The target is a rhodanese domain-containing protein.

Target sequence: MQTQPLEKGVEITSSLTVEALEDVKAKGFKTVICNCKAGESDEFPDEAAYRQKAEAIGLHWVHIPVAPGDYRPADVEAFAQAMQQLPRPILAFCRSGKRATHLWAYAKRHTEQCDLAVLFSAAKAAGFDLEEHREGLENQPNE

Starting minibinder sequence: SSPLVEELKRRNPPIHAAVNLAVELARHLPGQRRTAERILRRLARDYPEDRPLIERLIAELRAEAD

A model of the two together, with the target as the first chain:
């Protein structure tokens, strides 16, 4: 399993199986955030088996389901609070890592006022271009 | 998972991420129950129709901590 760092203690990856959570634990991650929606593919019917496995092996698990490009303020806030309250290192995933990267960028911008150049650079290093989200990242979430 | 969480998911899908986080904090992180309750009480203020179910969830999480 290959992961890409976004910042110290926060990394992203593409598609995980339930079984791959053992490798996630073995790599030293303490928290997993899932951004897949239930039923979005045959590989992700729902989060229940992941949550049960994570609990059994002592990984923290948070399901924050979003559709690509549909990042509501409540979901951005949940992602931000997960990063603030749950133990690091954190691994966030969806099918490609794109939704996880976008939520991370919005969370950092809106709750920590992280500089846009830092966010764009980190996302690019992880394989994602934030340009389509520049306007949303410059604006406050409920304004 | 809790029947209360499942009912909240059916009634107000947008809040289930925050509910999932609060439940994880309350059940699996020692000392984080107050944070979990704060998240849930904010949801009850923002979504008054869900307040009765949210208050029952808070009570359930408190009872589990004892």
């Amino acid at each position: 399993m290959q992961t890409q760092p976004l910042e110290k203690g926060v990394e992203i990856t593409s598609s995980l199986t339930v079984e791959a959570l053992e490798d996630v634990k073995a790599k030293g991650f303490k928290t997993v955030i899932c951004n897949c929606k239930a039923g979005e593919s045959d590989e992700f019917p729902d989060e229940a088996a992941y949550r049960q496995k994570a609990e059994a092996i002592g990984l923290h698990w948070v399901h924050i389901p979003v559709a690509p490009g549909d990042y509501r303020p409540a979901d951005v806030e949940a992602f931000a609070q997960a990063m603030q309250q749950l133990p690091r290192p954190i691994l966030a995933f969806c099918r490609s890592g794109k939704r996880a990267t976008h939520l991370w960028a919005y969370a950092k911008r809106h709750t920590e006022q992280c500089d846009l150049a830092v966010l764009f650079s980190a996302a690019k290093a992880a394989g994602f271009d934030l340009e389509e989200h520049r306007e949303g990242l410059e604006n406050q979430p409920n304004e | 998972s809790s029947p209360l969480v499942e009912e909240l998911k059916r009634r107000n899908p947008p809040i289930h991420a925050a509910v999932n986080l609060a439940v994880e904090l309350a059940r699996h992180l020692p000392g984080q129950r107050r944070t979990a309750e704060r998240i849930l009480r904010r949801l009850a203020r923002d979504y008054p129709e869900d307040r009765p179910l949210i208050e029952r969830l808070i009570a359930e999480l408190r009872a589990e901590a004892d």

All structures and changes in binding described here were predicted, and none was measured.

The first step made two replacements in the binder, H16S and D50E. H16, in helix 2, lay against the target's P65, while D50, in helix 4, had no stable contact with the target. Computed binding went up sharply, and the variant became the working design. Neither new residue made a lasting contact. A smaller side chain at position 16 may have let the helix settle better, but the two effects were not separated.

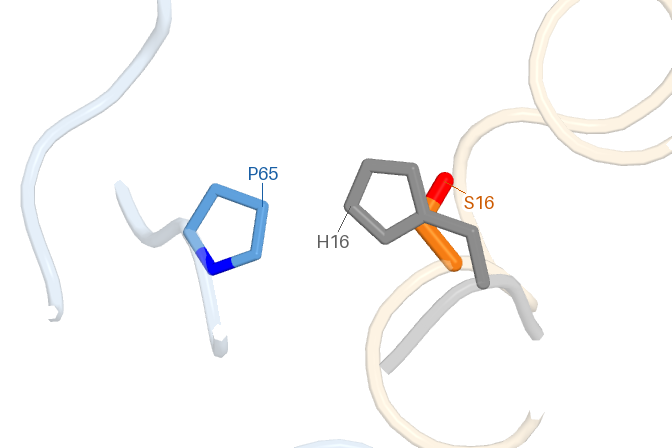
H16S near target P65, with the old side chain in gray, the new one in orange and the target in blue. Throughout, dashed lines are the polar contacts of just the one model drawn; a bond that most other predictions lack is treated as absent in the text.

Next came A17Y, at a helix 2 alanine that rested on the target's I64. The result was a large predicted loss. The variant could not be placed reliably on the target, perhaps because a tyrosine ring could not fit where a methyl group had sat.

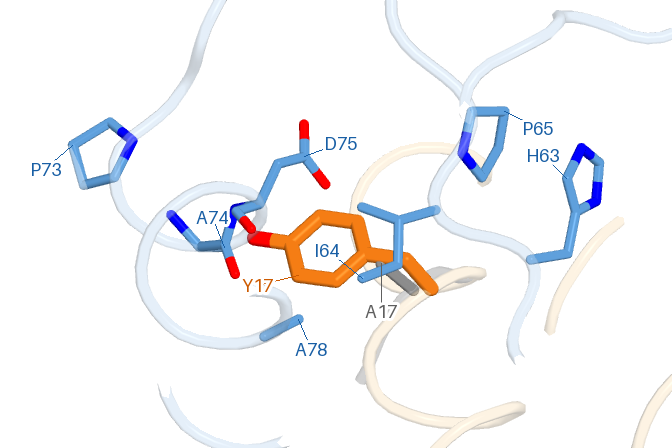
A17Y laid onto the earlier pose, near target H63, I64, P65 and A78.

K9H and H28N were tried together. The binder's K9, in helix 1, formed a salt bridge with target E47, and H28, in helix 2, leaned on target E55. Predicted affinity was lower. H9 held no regular contact, and N28 only grazed the target's E55 and H60. Both side chains were shorter and probably lacked reach, so either could have been responsible.

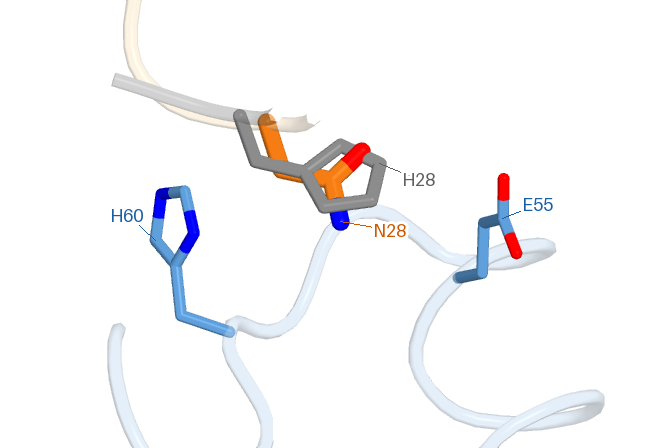
H28N with target E55 and H60.

L21I changed a helix 2 leucine that sat among the target's V62, A78, Q81, A82 and L86. Computed binding fell steeply, and no dependable bound arrangement emerged. Isoleucine matches leucine in size but branches closer to the backbone, which suggested that this largely nonpolar patch was sensitive to shape.

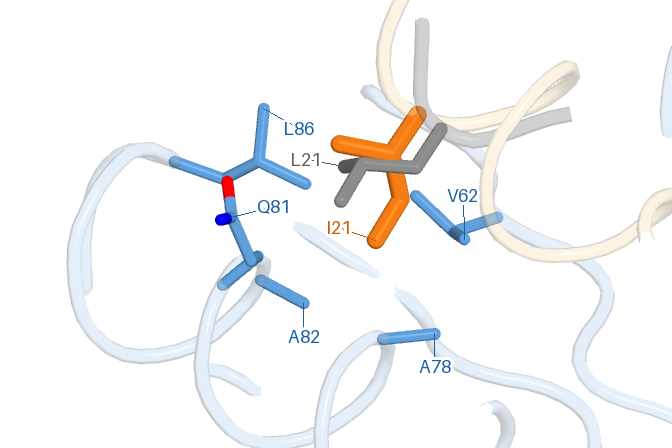
L21I among target V62, A78, Q81, A82 and L86.

Another step combined E24Y with L29S. E24, in helix 2, was hydrogen bonded to target H60 and lay against it and V62, while the loop residue L29 touched target H60, L86 and P87. This was a much poorer predicted binder, with no well-defined placement. Loss of the carboxylate, the added bulk of tyrosine and the removal of a nonpolar contact could all have contributed.

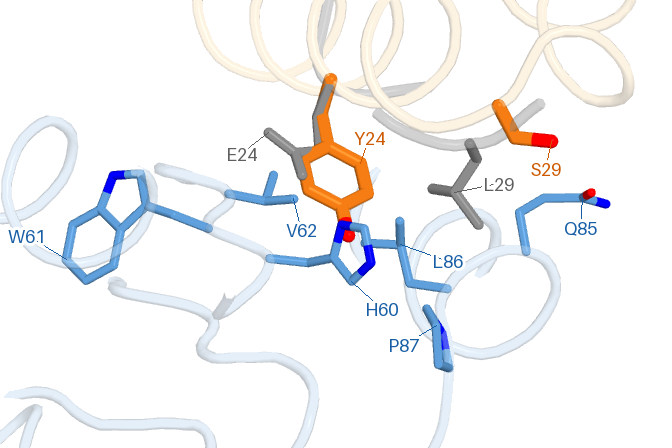
E24Y and L29S laid onto the earlier pose, near target H60, V62, L86 and P87.

I15M replaced a helix 2 residue that had no persistent partner on the target. It brought a predicted gain and was carried into the working design. M15 had no such partner either, so the contacts did not explain the result. Methionine generally suits a helix better than isoleucine does, which may have helped.

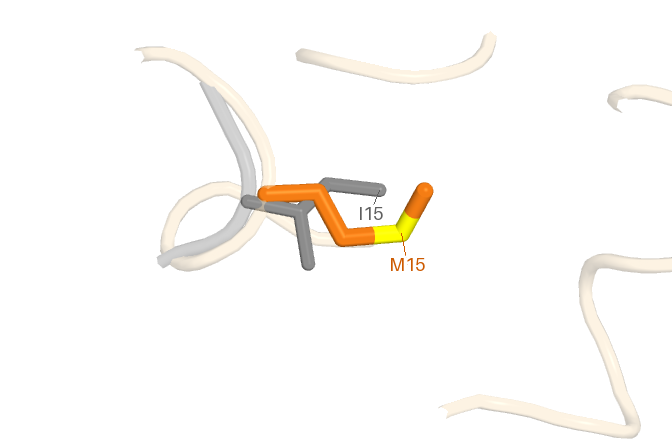
I15M, with no target residue close enough to be drawn.

P14E and L29E introduced two glutamates. P14, in helix 2, rested against target R72, and L29 against target H60, L86 and P87. Computed binding was about the same, and neither replacement was kept. E14 only brushed target D75, while E29 lay against H60 and hydrogen bonded to it. Elsewhere, binder L21 exchanged target L86 for A78, binder E24 reached L86, and binder Q32 gained a hydrogen bond to target Q85. The new contacts may have offset the lost ones.

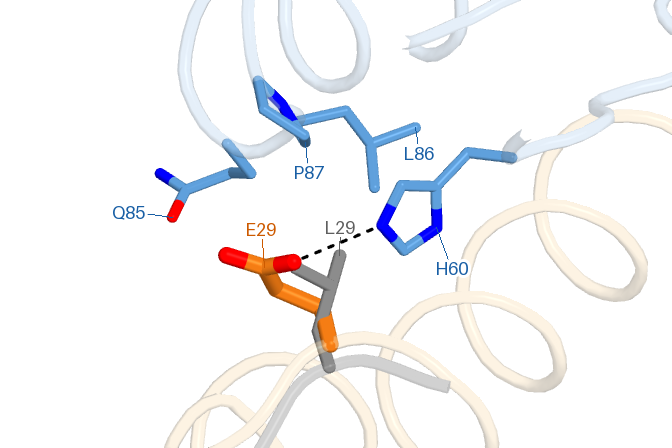
L29E with target H60, Q85, L86 and P87.

P14Q was then paired with E24V, changing the proline beside target R72 and the glutamate that hydrogen bonded to target H60 and touched W61 and V62. Predicted affinity was far lower. Q14 still met R72, but V24 retained only V62. The binder's H28 and I39 lost their contacts, and its L21 and Q32 shifted as in the preceding step. Valine's inability to hydrogen bond to H60 was a likely cause, though it was not tested alone.

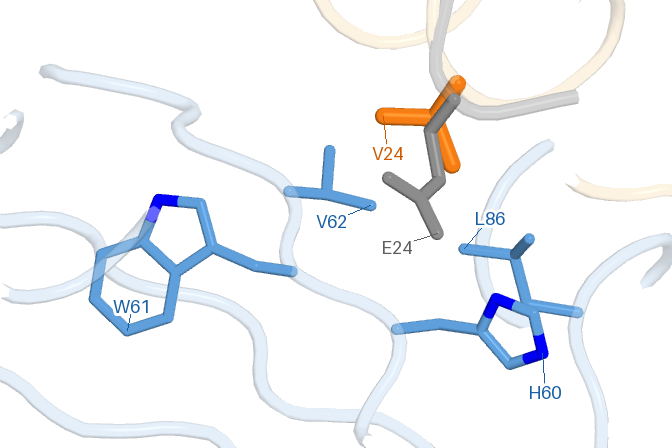
E24V with target H60, W61, V62 and L86.

A17R and L21S altered the alanine on target I64 and the leucine on target V62, Q81, A82 and L86. A large predicted loss followed, and the binder's position became uncertain. A long, charged side chain might have crowded the first site, while a small, polar one would have covered the second poorly.

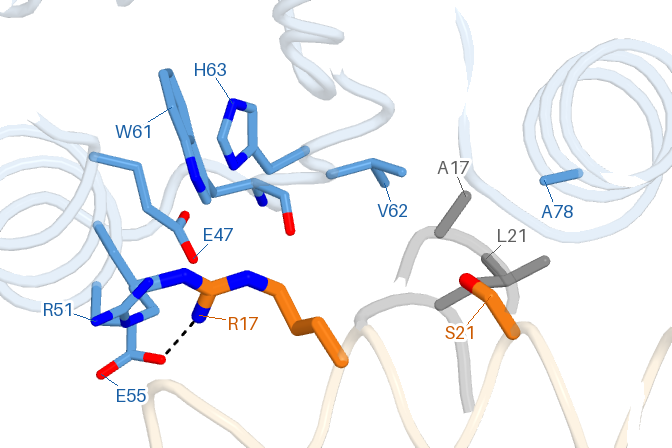
L21S and A17R, with target residues including E47, W61, V62 and H63.

The following step made P14D and E49A. The proline lay on target R72, whereas E49, in helix 4, had no regular contact with the target. Predicted affinity was higher, and both replacements entered the working design. D14 formed a salt bridge with R72, and A49 stayed out of the interface. The new charge pair was the most plausible reason, although alanine could also have steadied helix 4.

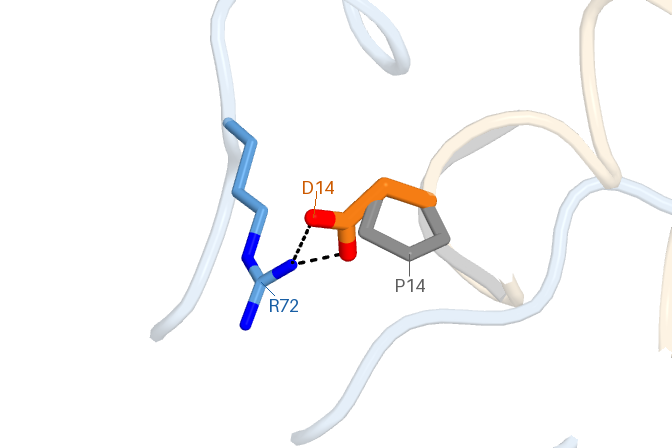
P14D beside target R72.

L29A trimmed the loop leucine that touched target H60, L86 and P87. Computed binding was essentially unchanged, and the working design kept its leucine. A29 scarcely reached H60 and L86, while binder Q32 gained a hydrogen bond to the backbone of target Q85. Either the leucine contributed little or the new bond made up for it.

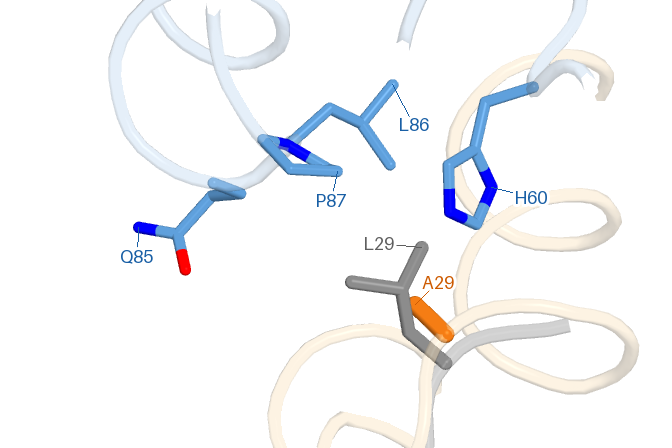
L29A with target H60, Q85, L86 and P87.

L21M came with R42T. The leucine occupied the patch around target V62 and A82, and R42, in helix 3, formed a salt bridge with target E77. Computed binding went down a long way. M21 kept the leucine's partners and binder S16 picked up target P65, but T42 made no lasting contact. The broken salt bridge offered a ready explanation, yet methionine might also have fitted less snugly.

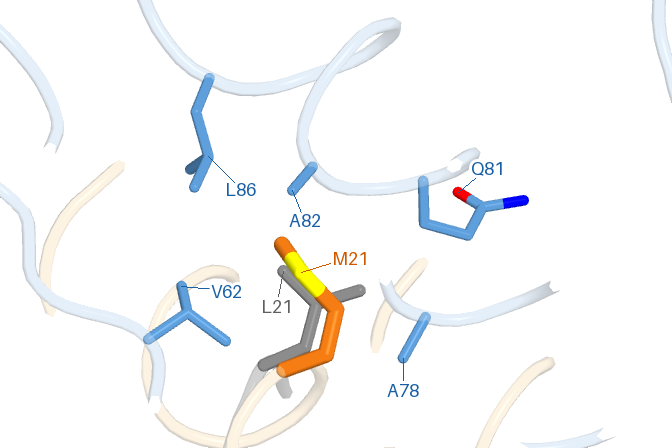
L21M among target V62, A78, Q81, A82 and L86.

L21F and T35L changed the same leucine and a helix 3 threonine that lay against target Q85. The pair made a far poorer predicted binder, for which no convincing complex was found. The rigid phenyl ring may have been too large for the site, though a cost from T35L could not be excluded.

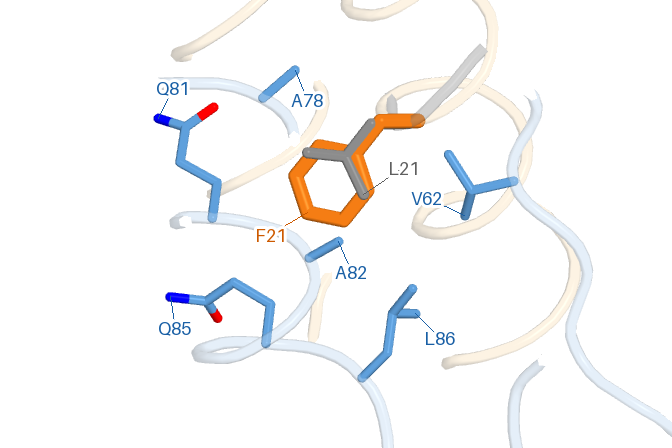
L21F laid onto the earlier pose, near target V62, Q81, A82 and L86.

L21V, made alone, shortened the side chain facing target V62, Q81, A82 and L86. This gave a predicted loss. V21 touched only target A78, and the salt bridge from binder K9 to target E47 disappeared. Valine was presumably too short to span the patch that leucine covered.

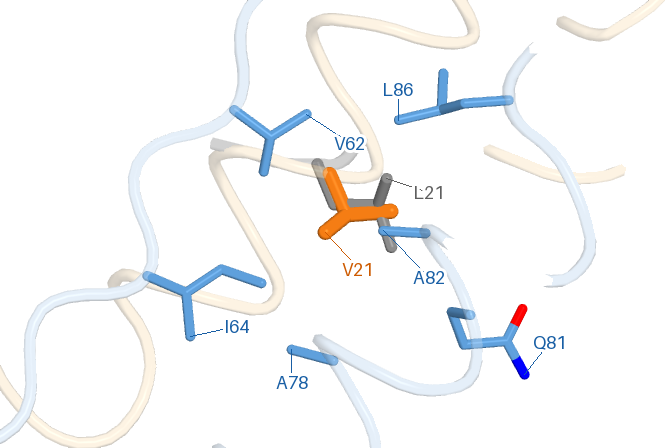
L21V with target V62, I64, A78, Q81, A82 and L86.

E24D removed one methylene group from the glutamate that hydrogen bonded to target H60 and rested on V62. Predicted affinity was much lower, and the variant had no reliable placement. Because the charge was preserved, the result suggested that length mattered, both for reaching H60 and for covering V62. Aspartate's weaker preference for helices may have added to the cost.

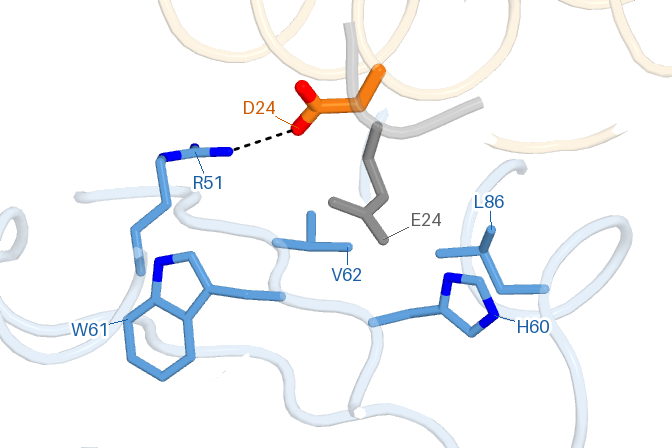
E24D with target R51, H60, W61, V62 and L86.

H28S replaced the histidine lying against target E55. Computed binding went down. S28 lost E55 and made only glancing contact with target H60. This single replacement supported the idea, left open by the variant containing H28N, that the larger histidine supplied useful contact.

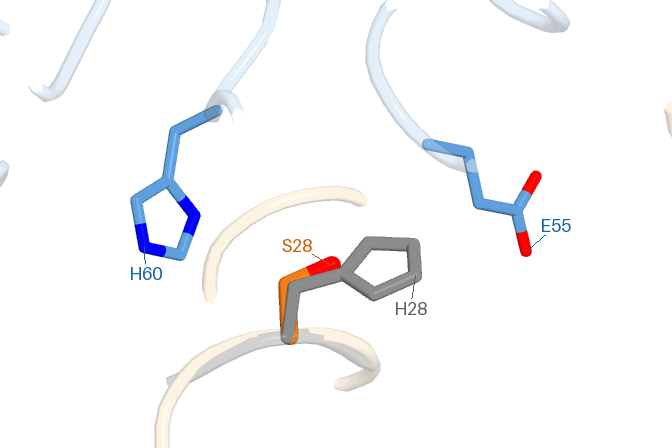
H28S with target E55 and H60.

A17I was combined with I39Q. The alanine sat on target I64, and I39, in helix 3, on target Q81. The predicted loss was large, and the bound arrangement was left in doubt. As with tyrosine and arginine, extra bulk at position 17 may have held the helix off the surface, although the more polar residue at 39 could have shared the blame.

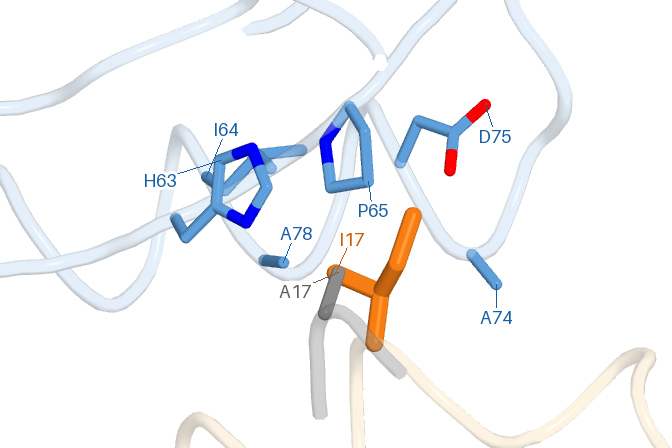
A17I near target H63, I64, P65 and A78.

E24Y and L29S were then tried again, now in a working design that carried M15, D14 and A49. E24 still hydrogen bonded to target H60, and L29 still touched target H60, L86 and P87. Computed binding again dropped sharply, with no trustworthy placement. The intervening replacements had apparently not made this pair tolerable.

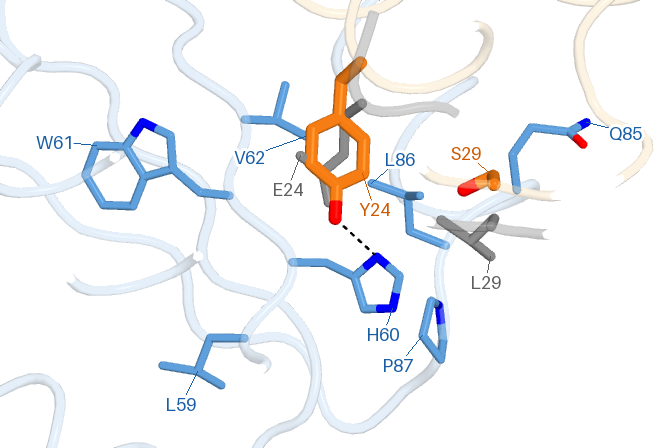
E24Y and L29S near target H60, W61, V62, L86 and P87.

L25R and I39Y changed a helix 2 leucine on target Q85 and L86 and the isoleucine on target Q81. The variant was a much poorer predicted binder. R25 hydrogen bonded to Q85 but lost L86, and Y39 merely skimmed target A78. Binder T35 also left Q85, although binder Q32 bonded to that residue's backbone and binder D14 packed against target R72. The new bonds seemingly could not repay the lost packing, and the share of each replacement remained unknown.

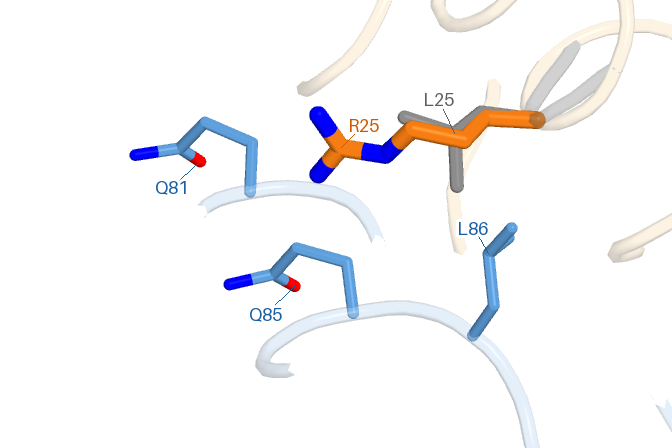
L25R with target Q81, Q85 and L86.

The best design overall carried P14D, I15M, H16S, E49A and D50E. Its predicted affinity was far higher than that of the start, and its interface was modelled with confidence.

Final sequence: SSPLVEELKRRNPDMSAAVNLAVELARHLPGQRRTAERILRRLARDYPAERPLIERLIAELRAEAD

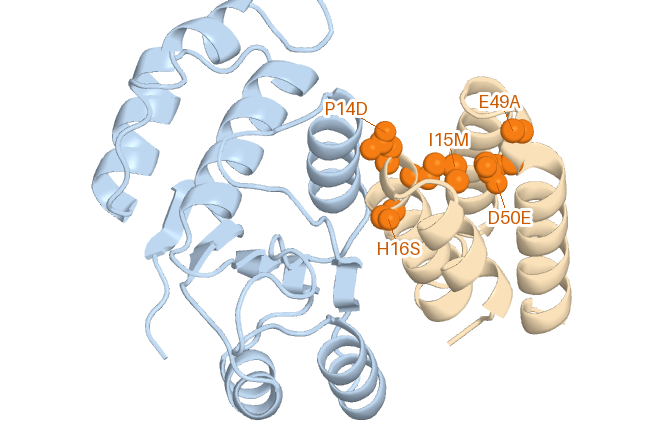
The final complex, with the target in pale blue, the binder in pale orange and the side chains that differ from the start as orange spheres.

The predictions favored a binder whose helix 2 fitted the target closely at three positions: a small alanine at 17 against target I64, leucine at 21 across target V62, Q81, A82 and L86, and a glutamate at 24 long enough to hydrogen bond to target H60. They also preferred histidine at 28, beside target E55. Binder N20 hydrogen bonded to the backbone of target H63 but was never varied.

Around this core, the favored design laid L25, T35 and I39 against the target's Q81, Q85 and L86, and paired its K9, D14 and R42 with the target's oppositely charged E47, R72 and E77. The evidence for these six binder positions came only from paired replacements. Position 29 appeared tolerant, and the predicted gains all arose outside the core, in steps that included a change at 14, 15 or 16. The predictions argued against enlarging residue 17, reshaping residue 21 even conservatively, shortening or neutralizing residue 24, or giving up the surrounding salt bridges.